Residue Replacements in a 70-Residue Minibinder Against an Enterobacterales TetR-Type HTH Domain

The most distinctive residue of this site is a tyrosine that lies against several parts of the binder at once. It belongs to an HTH tetR-type domain-containing protein from Enterobacterales, a member of a family best known as DNA-binding transcriptional regulators. Every structure and every outcome reported here is computed by a prediction model; none has been measured in an assay.

Target sequence: MSQVQDCDTRKCRGRPKVFDREAALDKALTLFWTHGYEGTSLADLVAATGAKAPTLYAEFVNKEGLFRAAMERYVEKFSAWRDAALGDDKLAVSEAVEAYFRATAACFTERDSPGGCFFICTSSALSAASADIAAMLQEQHQSQEQVLKDFLCSRQQRGELGESVDIAALSRYLSCLLQGMSVRAREGAERADLESIIDTLMAMWPTLTGLCQAQR

Starting binder sequence: GMSPEEIEREDEEANEDLLEIDDWSPSDGKSPLEGFREFLKKKGVSPEKREKLLRAFKRELEEIERRRRQ

Predicted starting complex, target first:
Amino acid sequence: MSQVQDCDTRKCRGRPKVFDREAALDKALTLFWTHGYEGTSLADLVAATGAKAPTLYAEFVNKEGLFRAAMERYVEKFSAWRDAALGDDKLAVSEAVEAYFRATAACFTERDSPGGCFFICTSSALSAASADIAAMLQEQHQSQEQVLKDFLCSRQQRGELGESVDIAALSRYLSCLLQGMSVRAREGAERADLESIIDTLMAMWPTLTGLCQAQR
Amino acid sequence: GMSPEEIEREDEEANEDLLEIDDWSPSDGKSPLEGFREFLKKKGVSPEKREKLLRAFKRELEEIERRRRQ
């Protein structure tokens, strides 16, 4: 009786015996983040994850299912730091916004990532043929803007922003800056470049909010 | 019926065959197995290859179910 699965044979190294779903999702997330949904092939996924194609089909059903799972993995990894500054009642509104943006700049320029935001970068790479994926990403963009809007609305209701401040417009402006920062980071901008954008935002904060209005 | 060596060979062939297709368009089939069968038919996979691929896929589904029961 011979032992076919000798631990030293190189034949066993290319195919994991037990599927590690979370490791596979981290690899898939990186591929989708770097190359986009349509730019990531099954062959790319098999090579990066070490899983066989039938395994990926069985675990995730299809490419959309894998992308959805990778997207959820991204949210799990990054949600706590994103929300921390907005939930800190010790910070003034402008300080919370600044902290949120500076933490985001650090995330967008993390050297071990492709750069920028997963959602923003994958959205810009889609064609009309991927309508279901586009809808999924659009909901995420709307949700991100809503987080800022809810924060600002809550602070206005507490009297920390003037009643005349147009929360919807300010939220849209801030979301636009976030998207621009993501694009610049993907194109190679360094953290300091993004922080100079934030410096400008904070210098303009009184004007954007109209806190120095003569009419009260 | 199949030996462990025959099963492993079939699984390797299934992987190679799916990589040649290099696509996994979704099917709205009611079950994973039915959806995979419809996908293979759409891609024009021969009936003989389809049966091999379906056996390999079914083994993966059974492994997933076994892990959930443990």

The tyrosine is target Y57. In the starting design, binder residues L18, W24, F36, F39 and F57 all rest against it, and the backbone of binder D23 hydrogen-bonds to it. To one side lies a nonpolar patch of target L42, A43 and V46, covered by binder L19. To the other side, target A58 and E59 meet the binder's third helix, where I64 lies over both and R67 forms a salt bridge with E59. The starting design is the first parent, and each candidate below is compared with the parent of its moment.

1. The replacements L to F at position 19, F to I at position 39 and E to D at position 60 give a candidate that is probably much looser than the parent, by prediction. In the parent, L19 covers target L42, A43 and V46, F39 lies on Y57, and E60 touches P54 and T55 and hydrogen-bonds to T55. The model does not place the new side chains reliably, so their contacts are unknown. All three sites change size or shape at once, which plausibly disturbs the fit, but the drop cannot be assigned to any one of them. The parent is kept.

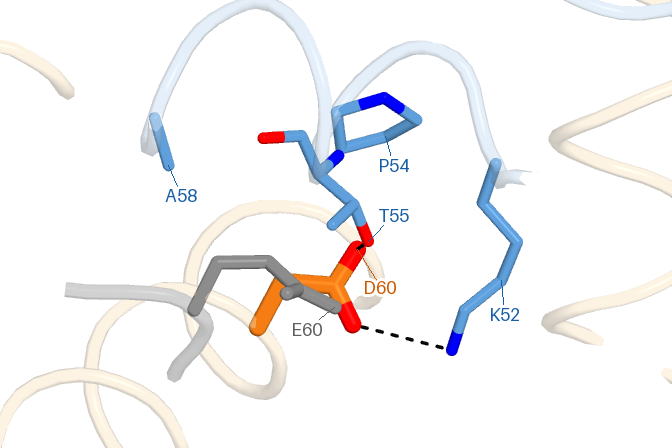
The E to D replacement at position 60, with the old side chain in gray, the new one in orange and target residues K52, P54, T55 and A58 in blue. In every panel, a dashed line is a polar contact in that particular model; a bond that most other predictions lack is treated as absent in the text.

2. With L to R at position 19 as the only replacement, one would expect the candidate to bind the target more weakly than the parent. L19, on the first helix, covers target L42, A43 and V46; R19 keeps only V46. The backbone hydrogen bond from binder D23 to Y57 also disappears from the model. A likely reason is that a charged side chain is a poor match for a nonpolar patch. The parent is unchanged.

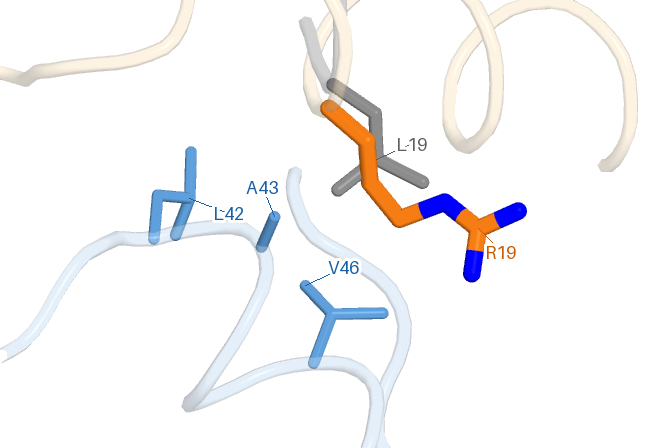
The L to R replacement at position 19, shown with target residues L42, A43 and V46.

3. I to V at position 64: this candidate is predicted to bind the target just like the parent. I64 sits on the third helix against target A58 and E59, and V64 touches the same pair. The two side chains are both nonpolar and differ by a single carbon, which probably explains why so little changes. The replacement is not carried forward.

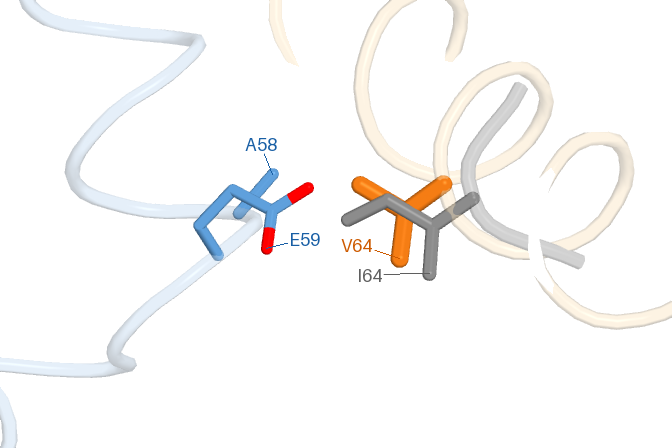
The I to V replacement at position 64, shown with target residues A58 and E59.

4. With E to F at position 5, A to L at position 14 and R to S at position 67 applied together, binding to the target is presumably much reduced. In the parent, E5 has no lasting contact with the target and A14 only grazes P54, whereas R67 forms a salt bridge with target E59. None of the new side chains has a dependable position in the model. Serine carries no charge and cannot form that salt bridge, which may contribute, though the two added nonpolar side chains could matter as well. The parent remains in place.

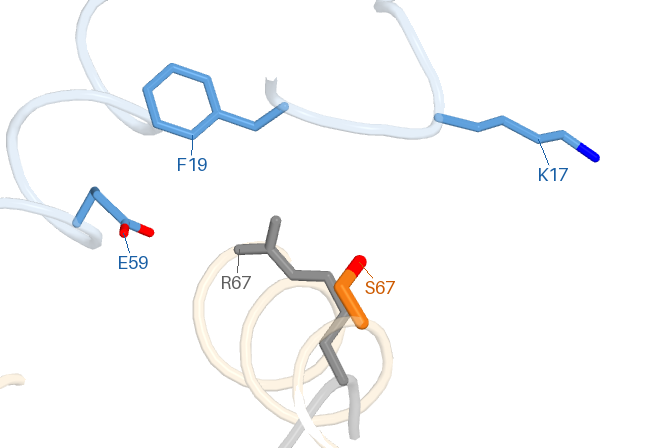
The R to S replacement at position 67, shown with target residues K17, F19 and E59.

5. The candidate with I to N at position 64 and R to I at position 67 is likely to bind the target less avidly than the parent. I64 covers target A58 and E59, and R67 pairs with E59. The model is unsure where either new side chain goes. The pair puts a polar group where a nonpolar one was and a nonpolar group where a charge was, so a mismatch at both sites is a reasonable inference; their shares cannot be separated. Neither replacement is kept.

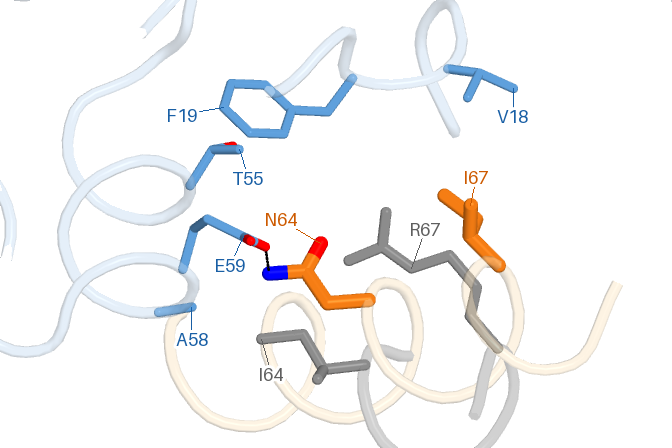
The I to N replacement at position 64 and the R to I replacement at position 67, shown with target residues V18, F19, T55, A58 and E59.

6. The single replacement F to I at position 39 gives a candidate that is probably looser than the parent, by prediction. F39, on the second helix, lies against target Y57. I39 cannot be placed with confidence, so whether it still reaches Y57 is unclear. Isoleucine is nonpolar but has no ring, and the loss of an aromatic partner for the tyrosine may be the cause. The same replacement was part of candidate 1 and could account for some of the drop there. F39 stays.

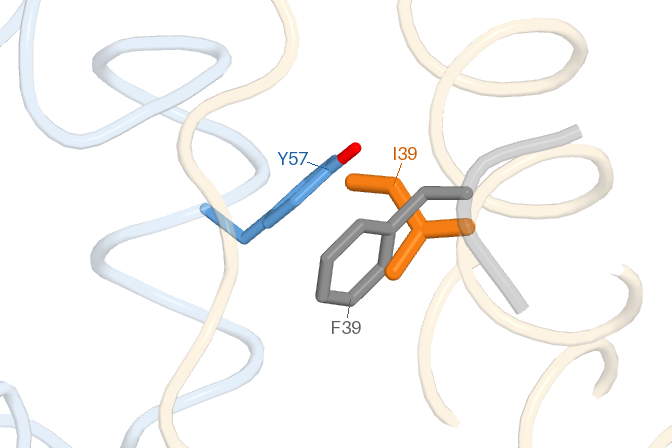
The F to I replacement at position 39, shown with target residue Y57.

7. With L to I at position 19 as the only replacement, one would expect the candidate to bind the target more tightly than the parent. I19 still covers target A43 and V46 but no longer touches L42, and the backbone hydrogen bond from binder D23 to Y57 is absent from the model. The contacts therefore do not explain the predicted gain; they would suggest the opposite. What can be said is that the nonpolar character of the position is preserved. This candidate becomes the parent, now with I19.

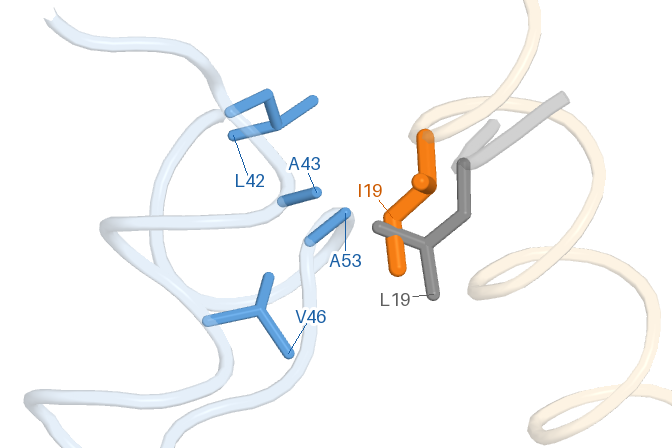
The L to I replacement at position 19, shown with target residues L42, A43, V46 and A53.

8. D to E at position 22: this candidate is predicted to bind the target more loosely than the parent. D22 lies in the loop after the first helix, where it touches target S41 and its side chain hydrogen-bonds to the backbone of L42. E22 makes no lasting contact with the target. The charge is the same and only the length differs, so the longer side chain probably suits this spot less well. The parent, with D22 and I19, is retained.

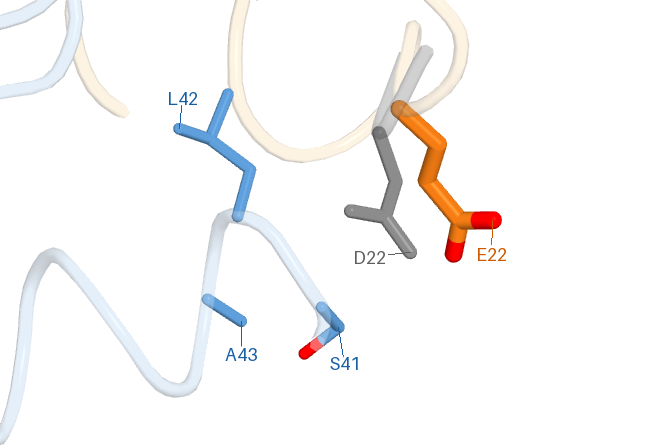
The D to E replacement at position 22, shown with target residues S41, L42 and A43.

9. With W to A at position 24 and E to D at position 63 applied, binding to the target is presumably much reduced. W24 is a loop residue with a broad footprint over target L42, L56, Y57, N62, K63 and L66, while E63 has no lasting target contact. The model gives no trustworthy position for either new side chain. Alanine is far too small to fill the space of a tryptophan, which is the likelier source of the loss, although E63D was not tested alone. Both replacements are dropped.

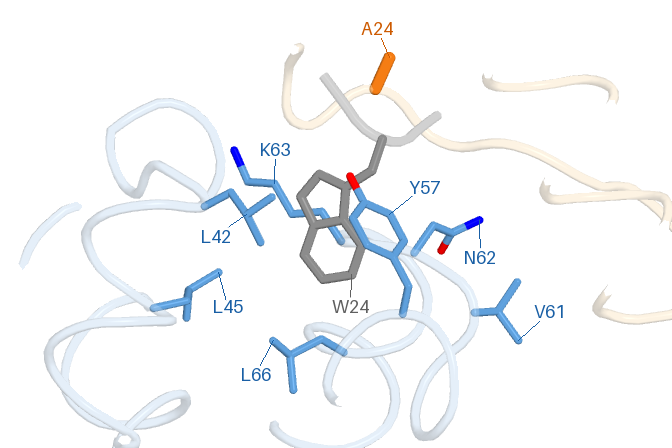
The W to A replacement at position 24, shown with target residues L42, L45, Y57, V61, N62, K63 and L66.

10. The candidate with I to F at position 64 is likely to bind the target less avidly than the parent. I64 touches target A58 and E59; F64 touches only E59. A salt bridge between binder E60 and target R15 appears in the model, yet the prediction still falls. The larger ring may simply fit less well beside A58 than the smaller isoleucine or valine. I64 is retained.

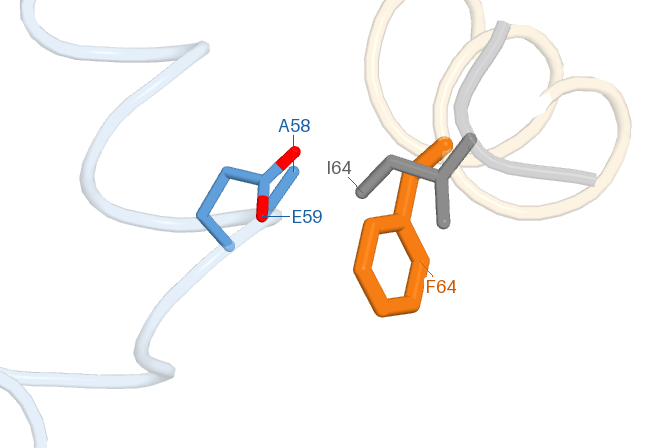
The I to F replacement at position 64, shown with target residues A58 and E59.

11. The replacements G to P at position 44 and E to L at position 60 give a candidate that is probably much looser than the parent, by prediction. G44 is in the loop between the second and third helices and has no lasting target contact. E60 touches target P54 and T55 and hydrogen-bonds to T55. The new side chains are not modelled with confidence. Leucine cannot make a side-chain hydrogen bond, but proline is rigid and might disturb the loop, so the cause stays open. The parent is unchanged.

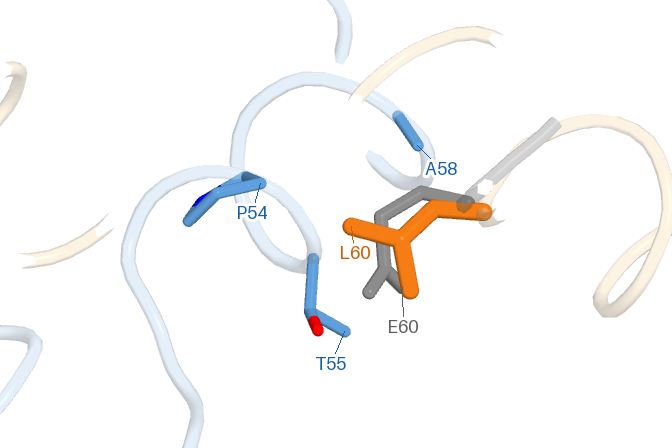
The E to L replacement at position 60, shown with target residues P54, T55 and A58.

12. With I to L at position 19 and W to F at position 24, one would expect the candidate to bind the target more tightly than the parent. L19 touches target A43 and V46, as I19 did. F24 keeps the whole footprint of W24 and adds L45 and V61, along with a backbone-to-backbone hydrogen bond with K63. Binder D23 regains its backbone hydrogen bond to Y57, and P26 now reaches Y57 and hydrogen-bonds through its backbone to N62. Since position 19 returns to its original L, this candidate differs from the starting design only by F24, and it is predicted to surpass even the improved I19 parent. That points to W24F as favorable, perhaps because the smaller ring fits more closely. L19 and F24 are carried forward.

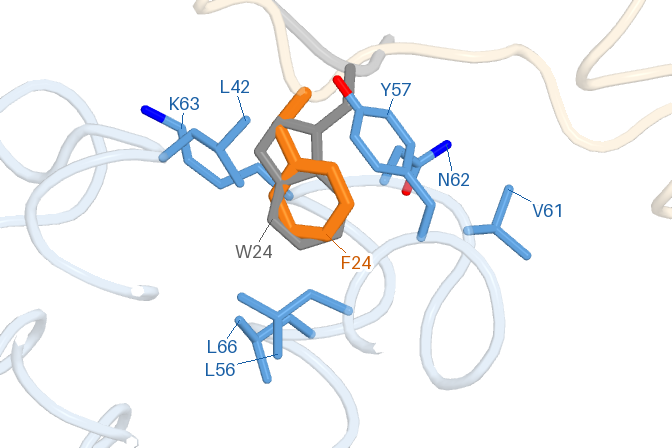
The W to F replacement at position 24, shown with target residues L42, L56, Y57, V61, N62, K63 and L66.

13. D to E at position 22, now in the parent with L19 and F24: this candidate is predicted to bind the target much more loosely than the parent. Here D22 makes only light contact with target S41, L42 and A43, and E22 again has no lasting contact. As in candidate 8, the extra length is the plausible problem, since the charge does not change. The light contacts alone do not account for so large a drop. D22 stays.

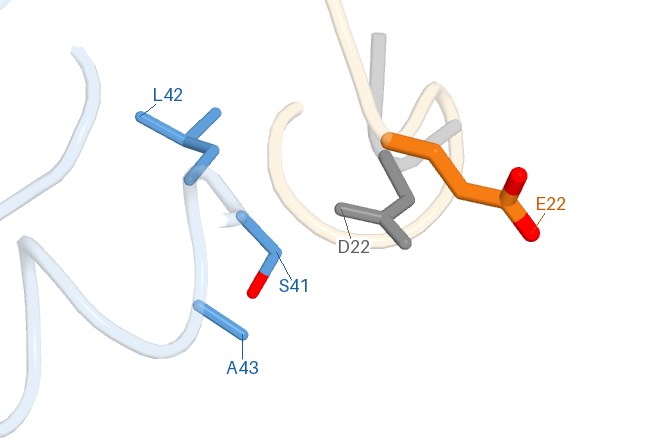
The D to E replacement at position 22 in the later parent, shown with target residues S41, L42 and A43.

14. With F to W at position 39 applied, binding to the target is presumably reduced. F39 lies on target Y57, and so does W39, so the contact list does not show what is lost. Tryptophan is aromatic but larger, and the space beside Y57 may suit a phenylalanine better. Together with candidate 6, this suggests that both the ring and its size matter here. F39 is kept.

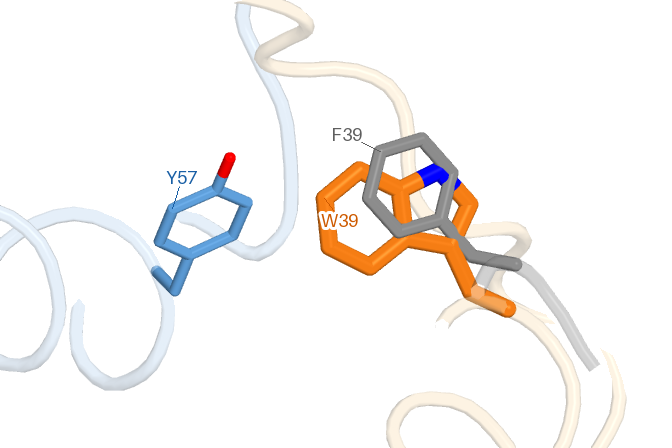
The F to W replacement at position 39, shown with target residue Y57.

15. The candidate with R to Q at position 67 is likely to bind the target less avidly than the parent. R67, near the end of the third helix, forms a salt bridge with target E59. Q67 has only slight contact with V18 and F19. Glutamine is polar but uncharged, so losing the charge pairing with E59 is the probable reason. R67 is kept.

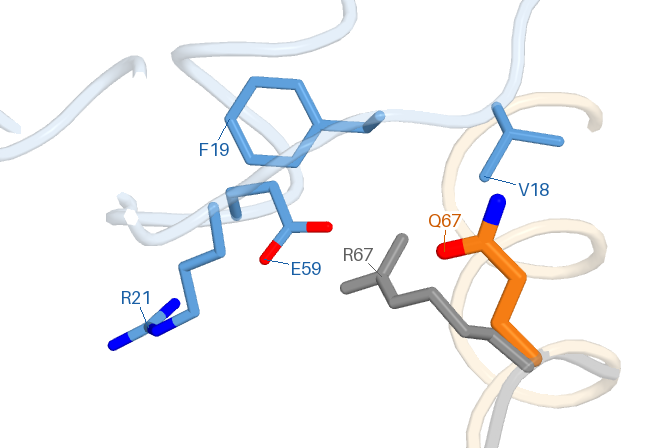
The R to Q replacement at position 67, shown with target residues V18, F19, R21 and E59.

16. The single replacement I to V at position 64, repeated in the later parent, gives a candidate that is probably indistinguishable from the parent, by prediction. V64 touches target A58 and E59, just as I64 does, and binder R67 additionally rests on F19. The close similarity of the two side chains again fits the result. The parent keeps I64.

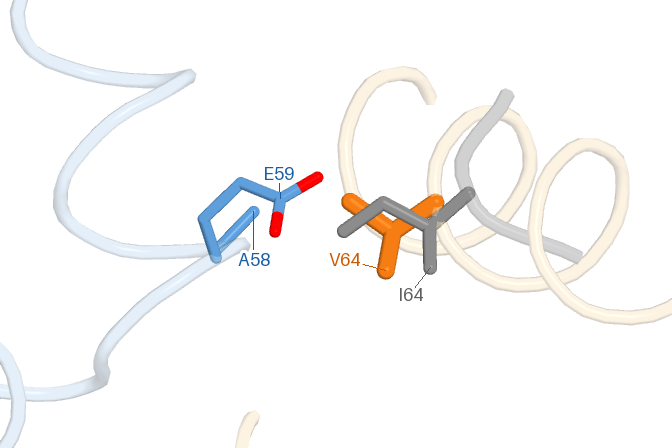
The I to V replacement at position 64 in the later parent, shown with target residues A58 and E59.

17. With F to W at position 24 and E to Q at position 60, one would expect the candidate to bind the target much more weakly than the parent. F24 spans target L42, L45, L56, Y57, V61, N62, K63 and L66, and E60 touches P54 and T55 and hydrogen-bonds to T55. Neither new side chain settles into a reliable position. Restoring the bulkier W24 plausibly costs something, given candidate 12, but the effect of Q60 is not isolated. F24 and E60 remain.

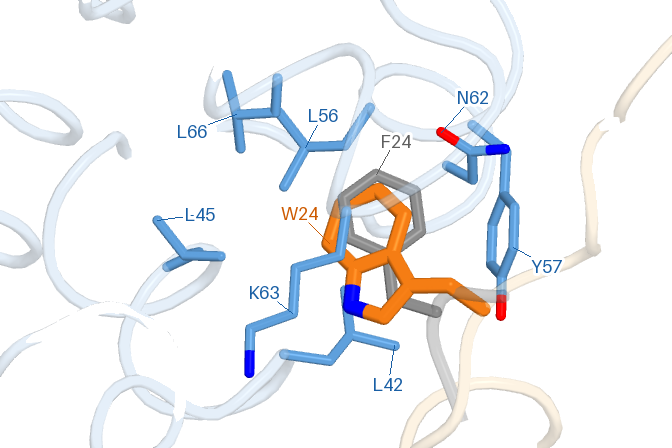
The F to W replacement at position 24, shown with target residues L42, L45, L56, Y57, N62, K63 and L66.

18. L to V at position 33, E to A at position 60 and I to K at position 64: this candidate is predicted to bind the target more tightly than the parent. Position 33 has no lasting target contact before or after. A60 gives up T55 and its hydrogen bond but still touches P54. K64 stays against E59, and its side chain hydrogen-bonds to the backbone of A58; R67 also rests on F19. A positive lysine beside the negative E59 is a plausible benefit, though the gain belongs to the three replacements jointly. All three are carried forward.

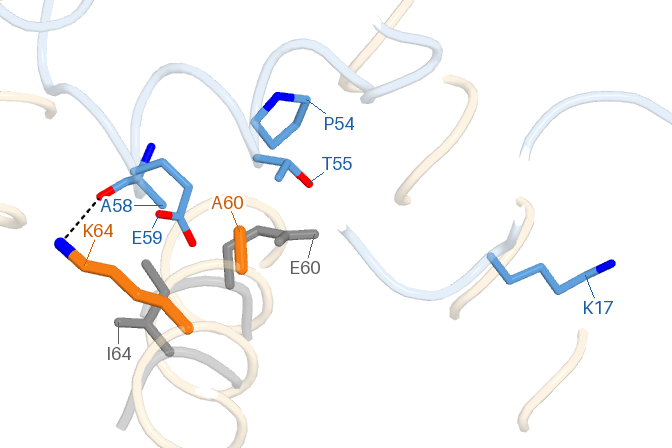
The E to A replacement at position 60 and the I to K replacement at position 64, shown with target residues K17, P54, T55, A58 and E59.

Candidate 18 is the overall best. It is predicted to bind much more tightly than the starting design, from which it differs by F24, V33, A60 and K64.

Final binder sequence: GMSPEEIEREDEEANEDLLEIDDFSPSDGKSPVEGFREFLKKKGVSPEKREKLLRAFKRALEEKERRRRQ

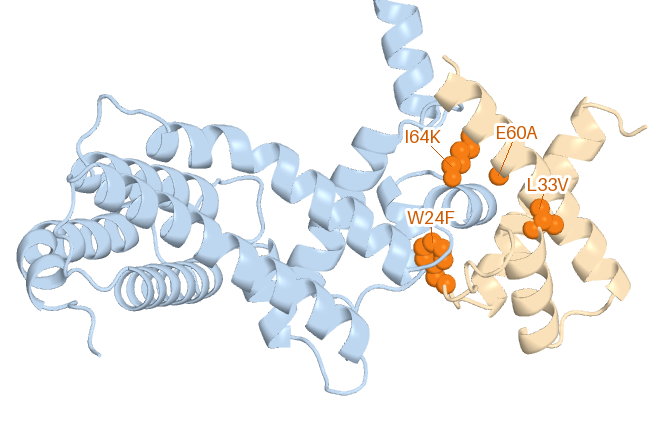
The whole final complex, with the target in pale blue, the binder in pale orange and the side chains that differ from the start as orange spheres.

Taken together, the predictions favor a binder that surrounds target Y57 with well-sized aromatic side chains. At position 24, phenylalanine is preferred to tryptophan, and alanine appears only in a much weaker pair. At position 39, phenylalanine is preferred to both isoleucine and tryptophan. Position 19 faces the nonpolar patch of L42, A43 and V46 and calls for leucine or isoleucine; arginine is unfavorable, and phenylalanine was tried only within a losing trio. Position 22 wants the short acid aspartate, not glutamate.

On the third helix, position 67 should keep its arginine opposite E59, since even glutamine is predicted to weaken binding. Position 64 accepts isoleucine or valine equally, disfavors phenylalanine, and carries lysine in the best design, although lysine was never tested alone. Position 60 is less settled: aspartate, leucine and glutamine each occur in much weaker combinations, yet alanine sits in the best one, so the hydrogen bond to T55 does not seem indispensable. The main things to avoid are charge on the nonpolar patch, oversized or undersized side chains beside Y57, and loss of the positive charge facing E59.